User: What chemical problem does this site pose? The target is a low molecular weight phosphatase family protein from an unclassified Xanthobacter, possibly just one domain, and the design is a 63-residue minibinder.

Target: MIARPSILFVCRDNAGLSLMAEAVAMHVSARVRAFSAAVGTPAPVDGAALEALHHAHIPADGLSSKPVELFALSGAPRVDLVVTLVDEAHRAARRLPWMHLMRLRTWHFEDVARQADPQARRVGYRRLLPDLRAAVSALLVREDGFASAA

Starting binder: MSEETVREFEEASASIEEFLEKKPSKEEFAEFIRKLAEKYPAISSARIFNVLAKDAAYRYFDN

Backbone model:
């Protein structure tokens, strides 16, 4: 039997976008295993991102910020696809030697975490969430060989 | 990541795999995970432990 696909969503600090992508993927599909990580220094989970998920009725239990290097360790979850969500994350991920073994997909969302103003981040994540959900849903369909690997 | 965090992550992962070989019930697994988290404070306080627990649950309880 083909195992459920495992997707790692990556942004700069794992405080917002990649956590949201993980939560959205788990919400829209029972067949995917989703994780998230930071290519830079992990930052505390941004309440603005959690608020956006809550407003959309997407569960956020168990989300945490963590470094991408975790997934290179012995015993780490298997990852079939890495999705970088912002340009900076893509550039940083390509410099990791073990990343060359991974199938990599690049997305180009605004890095809302760069907004110093907490209200700007609240607005940004809420505005971005529908686009993120559409991208995640399309990913799960368009990667038919990945999702339908039979 | 610190050497302590790496060591705890790899040890916890190995412990989980050994436990799963015993084919535990869902309830036995939950209790094991709770106890294991107490044993590994570095990965638990960093909330990294959830990655291992989530992965194991996917693998063991995935139909």
């Amino acid at each position: 039997m083909i195992a459920r696909p495992s997707i790692l969503f990556v942004c700069r600090d794992n405080a917002g976008l990649s956590l949201m992508a993980e939560a959205v993927a788990m919400h829209v599909s029972a067949r995917v295993r989703a994780f998230s990580a930071a290519v830079g220094t992990p930052a505390p989970v941004d309440g603005a991102a959690l608020e956006a998920l809550h407003h959309a009725h997407i569960p956020a239990d168990g989300l945490s910020s963590k470094p991408v290097e975790l997934f290179a360790l012995s015993g780490a979850p298997r990852v079939d696809l890495v999705v970088t969500l912002v340009d900076e994350a893509h550039r940083a991920a390509r410099r990791l030697p073990w990343m060359h073994l991974m199938r990599l997909r690049t997305w180009h969302f605004e890095d809302v975490a760069r907004q110093a103003d907490p209200q700007a981040r609240r607005v940004g994540y809420r505005r971005l969430l529908p686009d993120l959900r559409a991208a995640v849903s399309a990913l799960l369909v368009r990667e038919d060989g990945f999702a339908s690997a039979a | 990541m610190s050497e302590e965090t790496v060591r705890e992550f790899e040890e916890a992962s190995a412990s989980i795999e050994e436990f799963l070989e015993k084919k535990p019930s869902k309830e036995e697994f939950a209790e094991f995970i709770r106890k294991l988290a107490e044993k590994y404070p570095a990965i638990s306080s960093a909330r990294i432990f959830n990655v291992l627990a989530k992965d194991a649950a996917y693998r063991y309880f995935d139909n």

Reply: The site mixes oily, charged and backbone surfaces, so a binder must cover nonpolar groups without stranding polar ones. The target's Leu70 and Leu73 form a hydrophobic patch beside a loop running from Ser74 to Pro77, while its Phe35 and Met26 lie near Glu22, Arg33 and Arg4. The binder's first helix meets the leucines and the loop, and its third reaches from the target's Ser64 across Phe35. All structures and outcomes here come from a prediction model, and real binding may differ.

User: What do D55I and N63S do to the starting binder?

Reply: Predicted affinity is lower. Asp55, in the third helix, rests against the target's Pro77, while the terminal Asn63 only grazes the target's Met1. Removing the charge at the interface is the likelier cause, but the variant has no reliable placement to examine. The start remains the incumbent, the best design so far.

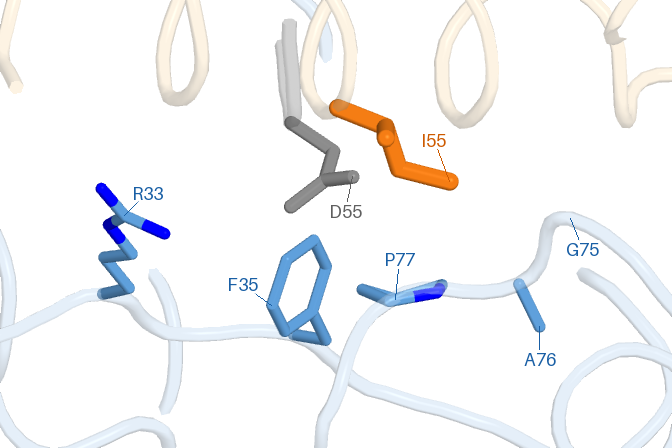
D55I near the target's Arg33, Phe35 and Pro77, with the old side chain gray, the new one orange and target residues blue. Only one of the repeated predictions is pictured each time, with dashes for its possible hydrogen bonds; only those that persist from model to model count as bonds in the text.

User: What about V6L, E10Q and D62W?

Reply: Predicted affinity is much lower, and the complex becomes uncertain. In the incumbent, Val6 and Glu10 of the first helix touch the target's Leu73 and Ser74, and Asp62 forms a salt bridge with its Arg4. Tryptophan cannot make that bridge, though any of the substitutions could be responsible.

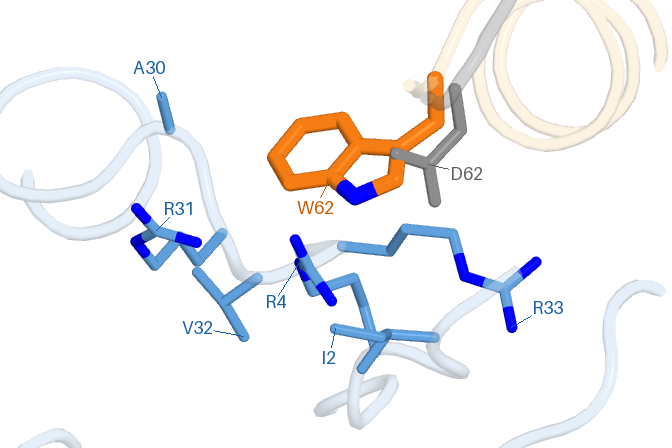
D62W near the target's Arg4, Val32 and Arg33.

User: And E10V, K54F and R59M?

Reply: These give much lower predicted affinity, with no dependable pose. Binder Lys54 pairs with the target's Glu22, hydrogen-bonds to the Ala34 backbone and lies against Met26 and Phe35. Phenylalanine offers only the nonpolar part of that job. This may matter more than changing Glu10, or Arg59 at the fringe of the interface.

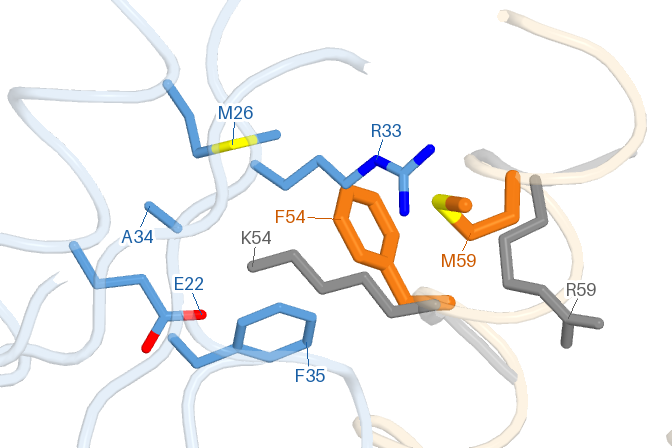
K54F and R59M, overlaid on the earlier pose, near the target's Glu22, Met26, Arg33 and Phe35.

User: How does R47N fare?

Reply: Predicted affinity is higher, making this the incumbent. Position 47, in the third helix, keeps its backbone hydrogen bond to the target's Ser64, and asparagine also nestles against that serine. A compact side chain seems to fit better than a long, charged one, even though binder Ser13 loses its hydrogen bond to the target's Gly75 backbone.

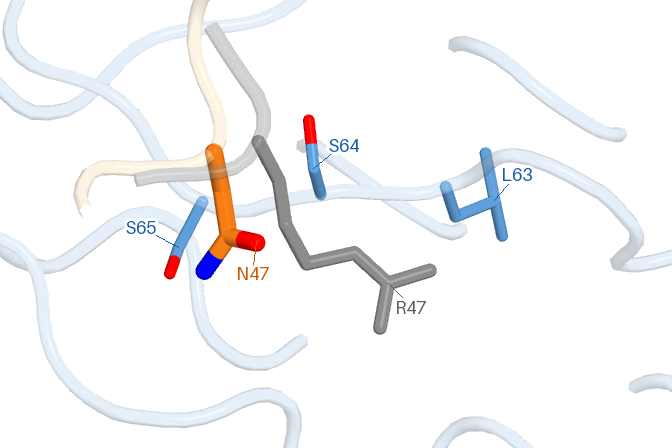
R47N beside the target's Leu63, Ser64 and Ser65.

User: What does D55F do?

Reply: It leaves predicted affinity much lower. In this incumbent, Asp55 forms a salt bridge with the target's Arg33 and touches Phe35 and Pro77. A bulky, uncharged ring probably suits that spot poorly, although no trustworthy pose emerges to show how.

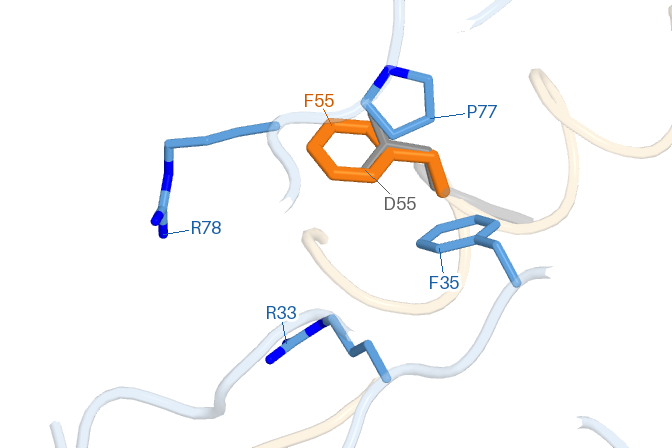
D55F near the target's Arg33, Phe35 and Pro77.

User: Suppose M1Y, K54W and D55W come together.

Reply: Predicted affinity is far lower, and the binder's placement is unclear. The incumbent's Met1 lies on the target's Pro67, Leu70 and Leu73, and its Lys54 and Asp55 pair with the target's Glu22 and Arg33. Large rings replace both charges and a flexible chain, so the blame cannot be apportioned.

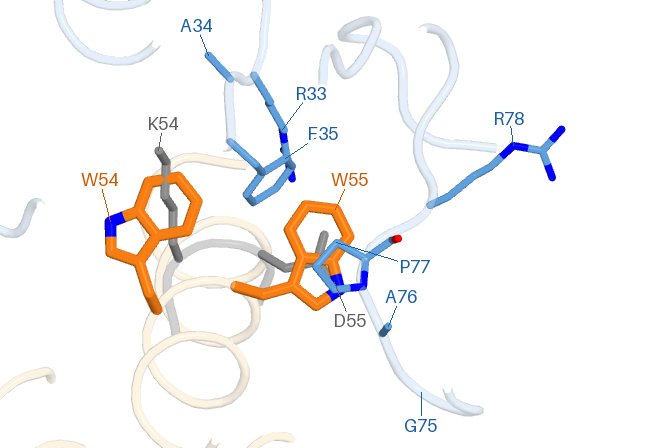
D55W and K54W near the target's Arg33, Phe35 and Pro77.

User: What comes of F9L, Y58F and R59L?

Reply: The model expects much lower affinity and settles on no firm pose. Binder Phe9 spreads over the target's Leu70, Leu73, Gly75 and Ala76, Tyr58 leans on its Arg33 and Phe35, and Arg59 is peripheral. The smaller leucine at position 9 may cover too little, or the missing tyrosine hydroxyl may matter.

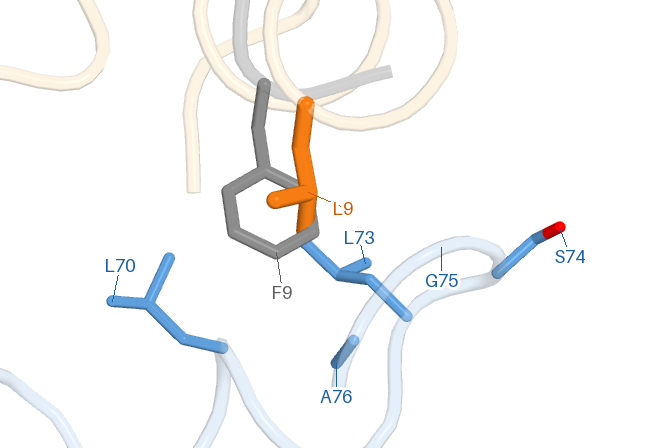
F9L near the target's Leu70, Leu73, Gly75 and Ala76.

User: And M1L alone?

Reply: Predicted affinity is lower. Leucine keeps the target's Pro67 and Leu73 but trades Leu70 for Glu69, and binder Asp55 loses its bridge to the target's Arg33. Unbranched methionine may reach across the hydrophobic patch more easily.

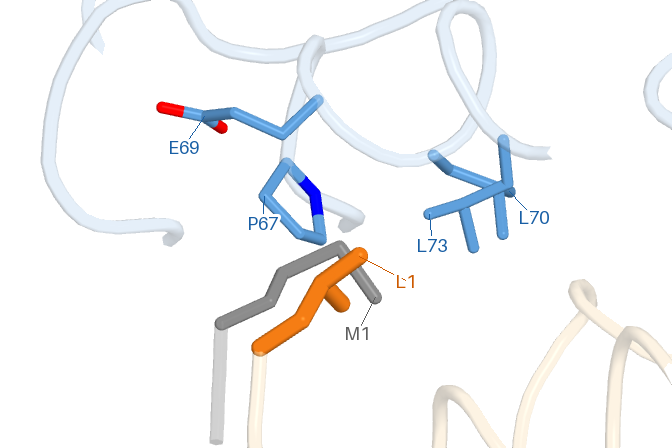
M1L near the target's Pro67, Glu69, Leu70 and Leu73.

User: What happens with T5I, S13A and N47V?

Reply: Predicted affinity is much higher, and all three are carried into a new incumbent. Val47 gives up the contacts with the target's Ser64 and settles on Leu70, a natural partner for a nonpolar side chain. Ala13 sits against the target's Gly75, which serine only brushed, while position 5 has no lasting target contact either way.

The interface also shifts. Binder Glu10 gains a hydrogen bond to the target's Ser74 backbone, and Asn50 gains one to Ser64 and touches Gly62. Binder Met1, Ile48 and Val51 let go of the target's Pro67, Leu70 and Phe35, respectively. The credit belongs to the combination.

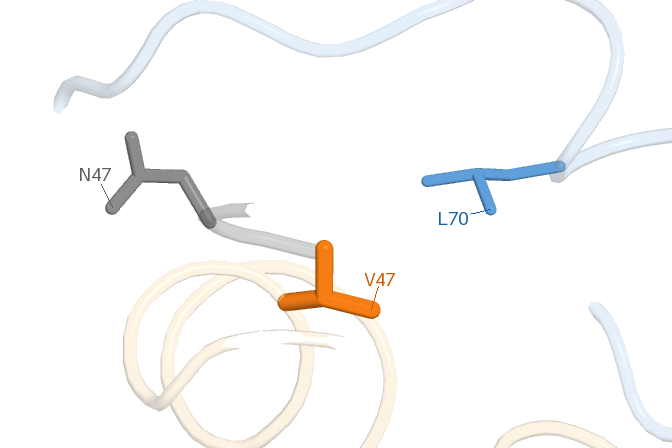
N47V beside the target's Leu70, with the old binder overlaid on the new pose.

User: What is the effect of I33L?

Reply: The prediction is for lower affinity. Position 33, in the binder's second helix, has no persistent target contact as either residue, so the interface does not explain this. Altered packing within the binder is one possibility.

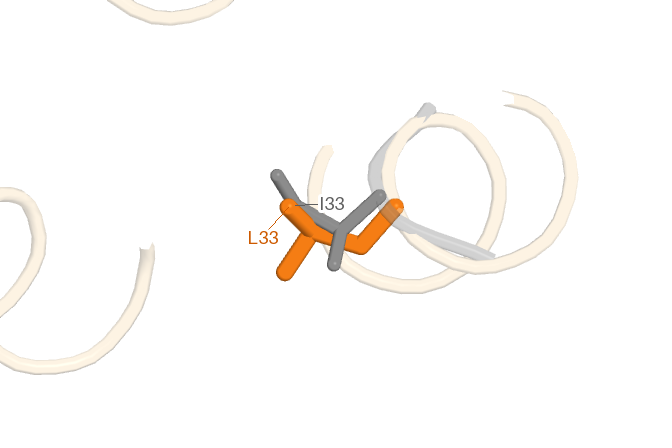
I33L, with no target residue close enough to draw.

User: How about V6I, E10L and Y58L?

Reply: Together they lower predicted affinity. Ile6 still touches the target's Leu73. Leu10 stays against its Ser74 but cannot make glutamate's hydrogen bond, and Leu58 keeps its Arg33 while exchanging Phe35 for Met26. Either the missing bond or the missing aromatic contact could account for the decline.

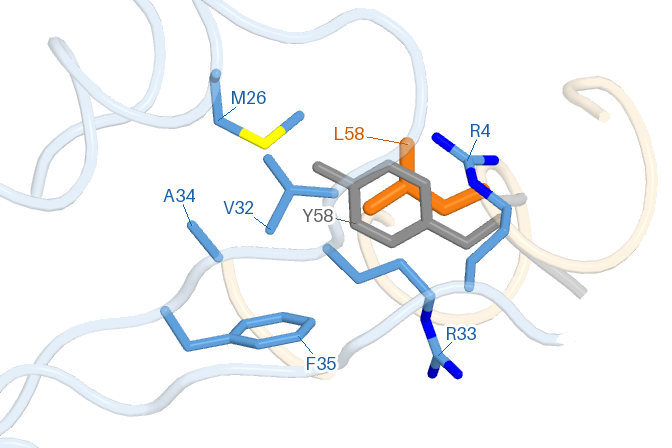
Y58L near the target's Met26, Arg33 and Phe35.

User: And A13I with A46R?

Reply: Predicted affinity is much lower. Arg46 adds a hydrogen bond to the target's Leu63 backbone and presses on Ser64, which alanine hardly reached. Ile13 still meets the target's Gly75, but binder Glu10 loses Ser74 altogether. The larger isoleucine may push the first helix off the loop, though arginine could also contribute.

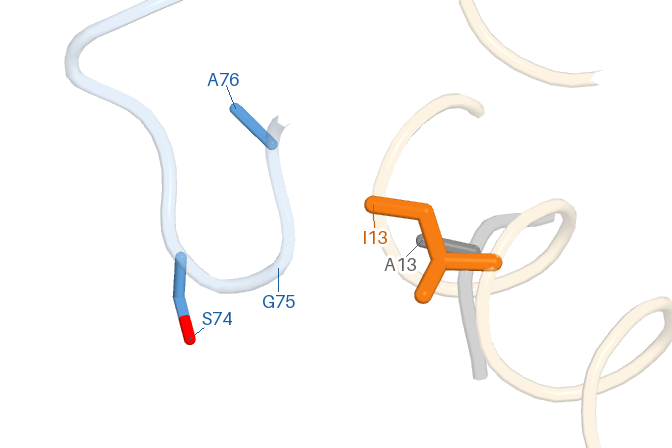
A13I near the target's Ser74, Gly75 and Ala76.

User: What about K26R with I33L?

Reply: Predicted affinity comes out lower. Both positions are in the binder's second helix and hold no stable target contact before or after. I33L alone has a similar effect, so there is no need to blame arginine.

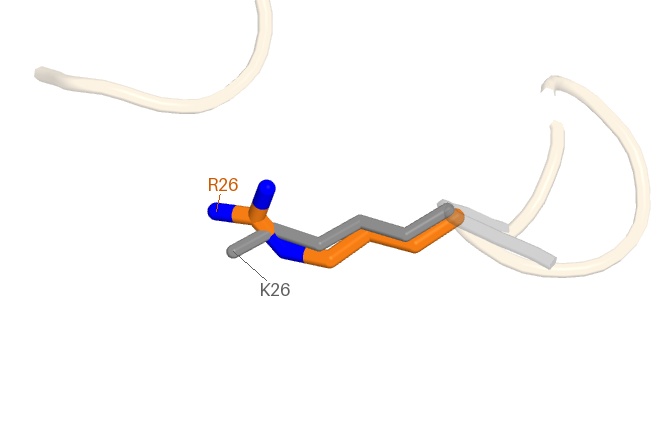
K26R, with no target residue within drawing range.

User: What do F9W, A46H and V51W bring?

Reply: They bring much lower predicted affinity and an unresolved pose. The incumbent's Phe9 covers the target's Leu70, Leu73 and Ala76, its Val51 fits among the target's Lys66, Phe71 and Pro77, and its Ala46 skims the target's Ser64. Every replacement is larger, so crowding is a plausible cause.

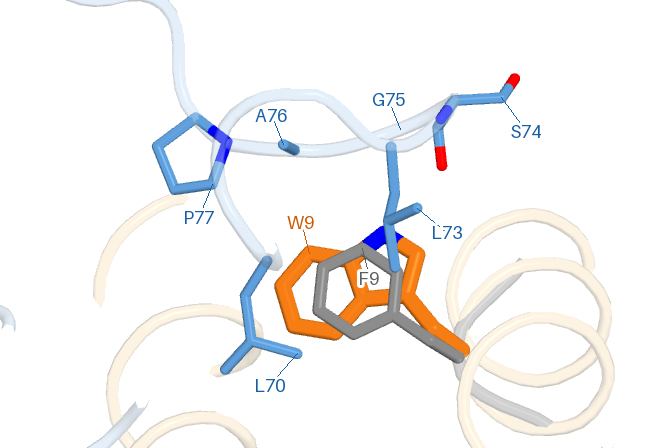
F9W, overlaid on the earlier pose, near the target's Leu70, Leu73 and Ala76.

User: And R34K?

Reply: Predicted affinity is essentially unchanged, and the incumbent stays. This second-helix position keeps its positive charge and engages the target with neither side chain.

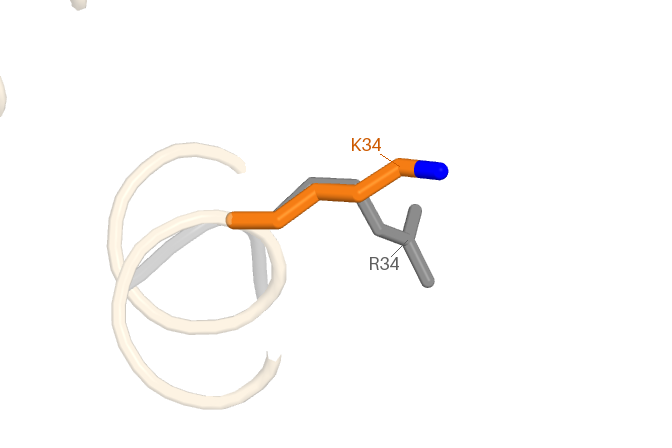
R34K, with no target residue near enough to show.

User: How do K54W and D62Q fare?

Reply: Predicted affinity is far lower. Trp54 retains only the target's Met26, losing Glu22, Ala34 and Phe35. Gln62 scarcely reaches the target's Arg4, where aspartate made a salt bridge, and binder Asn50 loses its bond to the target's Ser64. Extra hydrophobic surface apparently cannot replace these polar interactions.

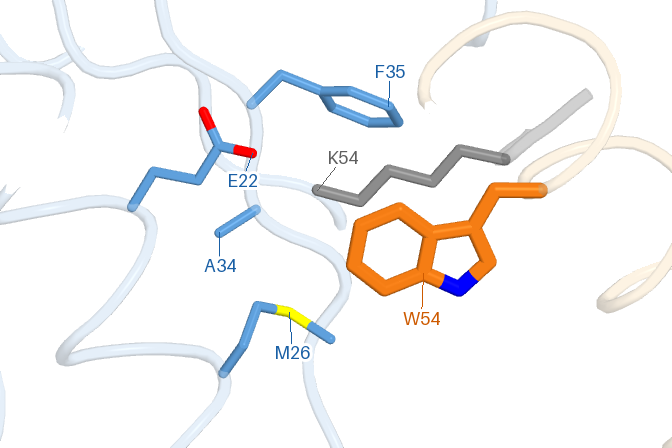
K54W near the target's Glu22, Met26, Ala34 and Phe35.

User: What follows from A46G and A57T?

Reply: Predicted affinity is higher, and this design becomes the incumbent. The contacts at these positions offer little explanation: Gly46, like alanine, only skims the target's Ser64, and position 57 has no regular target contact before or after. Binder Asp62 even loses its salt bridge to the target's Arg4, suggesting that the bridge is dispensable.

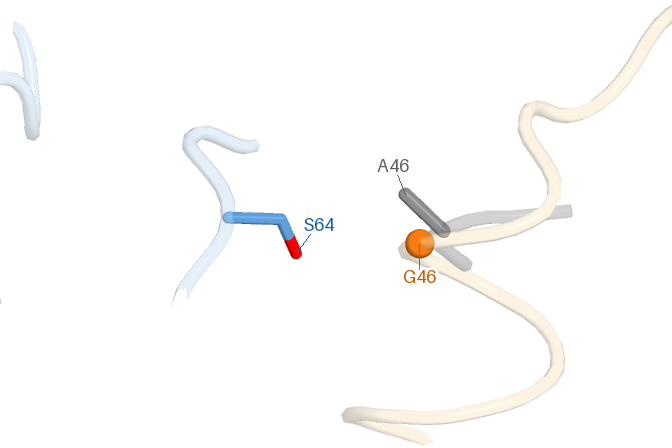
A46G beside the target's Ser64.

User: What about K54Y and Y58Q?

Reply: This pair has much lower predicted affinity. Tyr54 lies on the target's Met26, Arg33 and Phe35 but lacks lysine's bonds to Glu22 and Ala34. Gln58 hydrogen-bonds to the target's Arg4 and still touches Arg33, yet gives up Phe35 and the hydrogen bonds to Arg33 and Ala34. Binder Asp55 gains a bridge to the target's Arg33 but leaves Phe35, and Asn50 loses its bond to the target's Ser64. Weaker anchoring along the target's strand probably outweighs the gains.

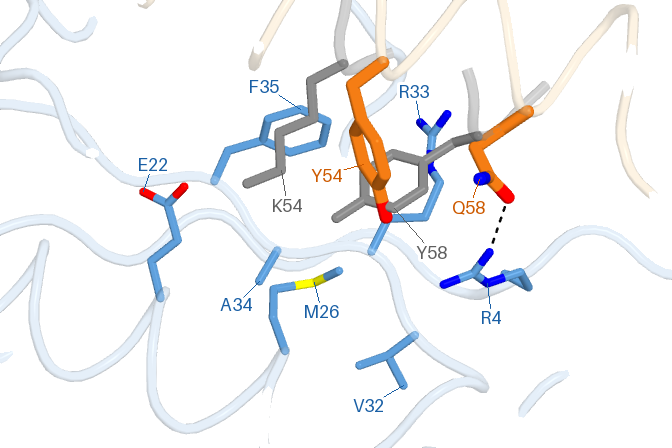
K54Y and Y58Q near the target's Arg4, Glu22, Arg33, Ala34 and Phe35.

User: And D55E?

Reply: Predicted affinity is lower. The longer glutamate forms a salt bridge with the target's Arg33 and keeps Pro77, but loses aspartate's contact with Phe35. Fit seems to matter here as well as charge.

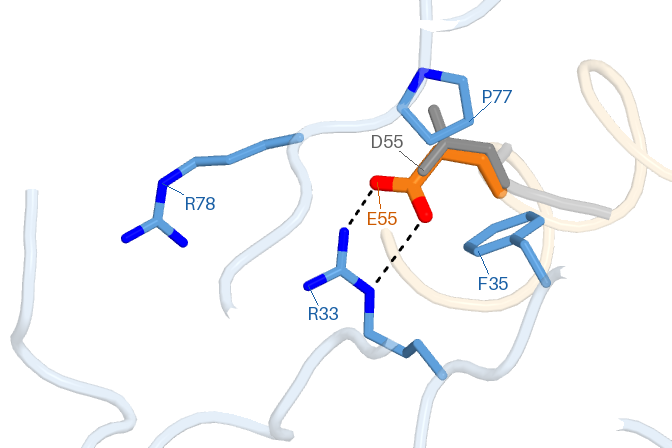
D55E near the target's Arg33, Phe35 and Pro77.

User: Which design is best overall?

Reply: It is the incumbent carrying T5I, S13A, A46G, R47V and A57T relative to the start. Its predicted affinity is much higher than the starting binder's, and its interface is modelled with confidence.

Final binder: MSEEIVREFEEAAASIEEFLEKKPSKEEFAEFIRKLAEKYPAISSGVIFNVLAKDATYRYFDN

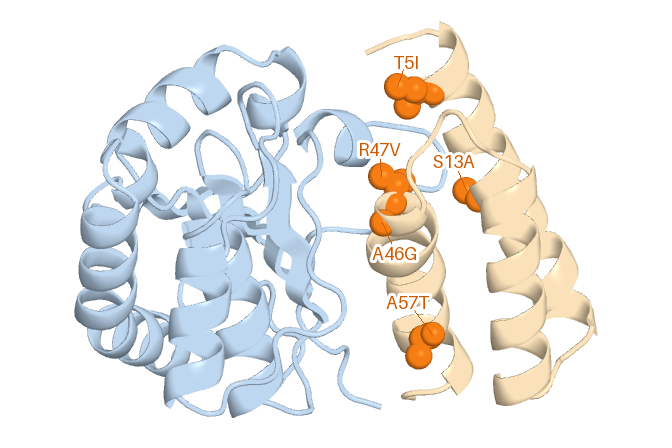
The final complex, with the target pale blue, the binder pale orange and side chains that differ from the start as orange spheres.

User: What does this target want from a binder?

Reply: The predictions favor nonpolar cover for the target's Leu70 and Leu73, supplied by binder Met1, Val6, Phe9 and Val47, with compact Val51 against the target's Phe71 and Pro77. They favor a small residue at binder position 13 facing the target's Gly75, and hydrogen-bonding side chains at 10 and 50 for its Ser74 and Ser64.

Around the target's Phe35, they favor binder Lys54, which combines packing with bonds to the target's Glu22 and Ala34, along with the short acid Asp55 and aromatic Tyr58. Away from the interface, Ile33 is preferred to leucine.

They argue against aromatic rings at binder positions 54 and 55 and against added bulk at 13, 46 and 51, though of these only position 55 is varied alone. A new salt bridge or hydrogen bond is no guarantee of higher predicted affinity when it comes at the cost of existing contacts.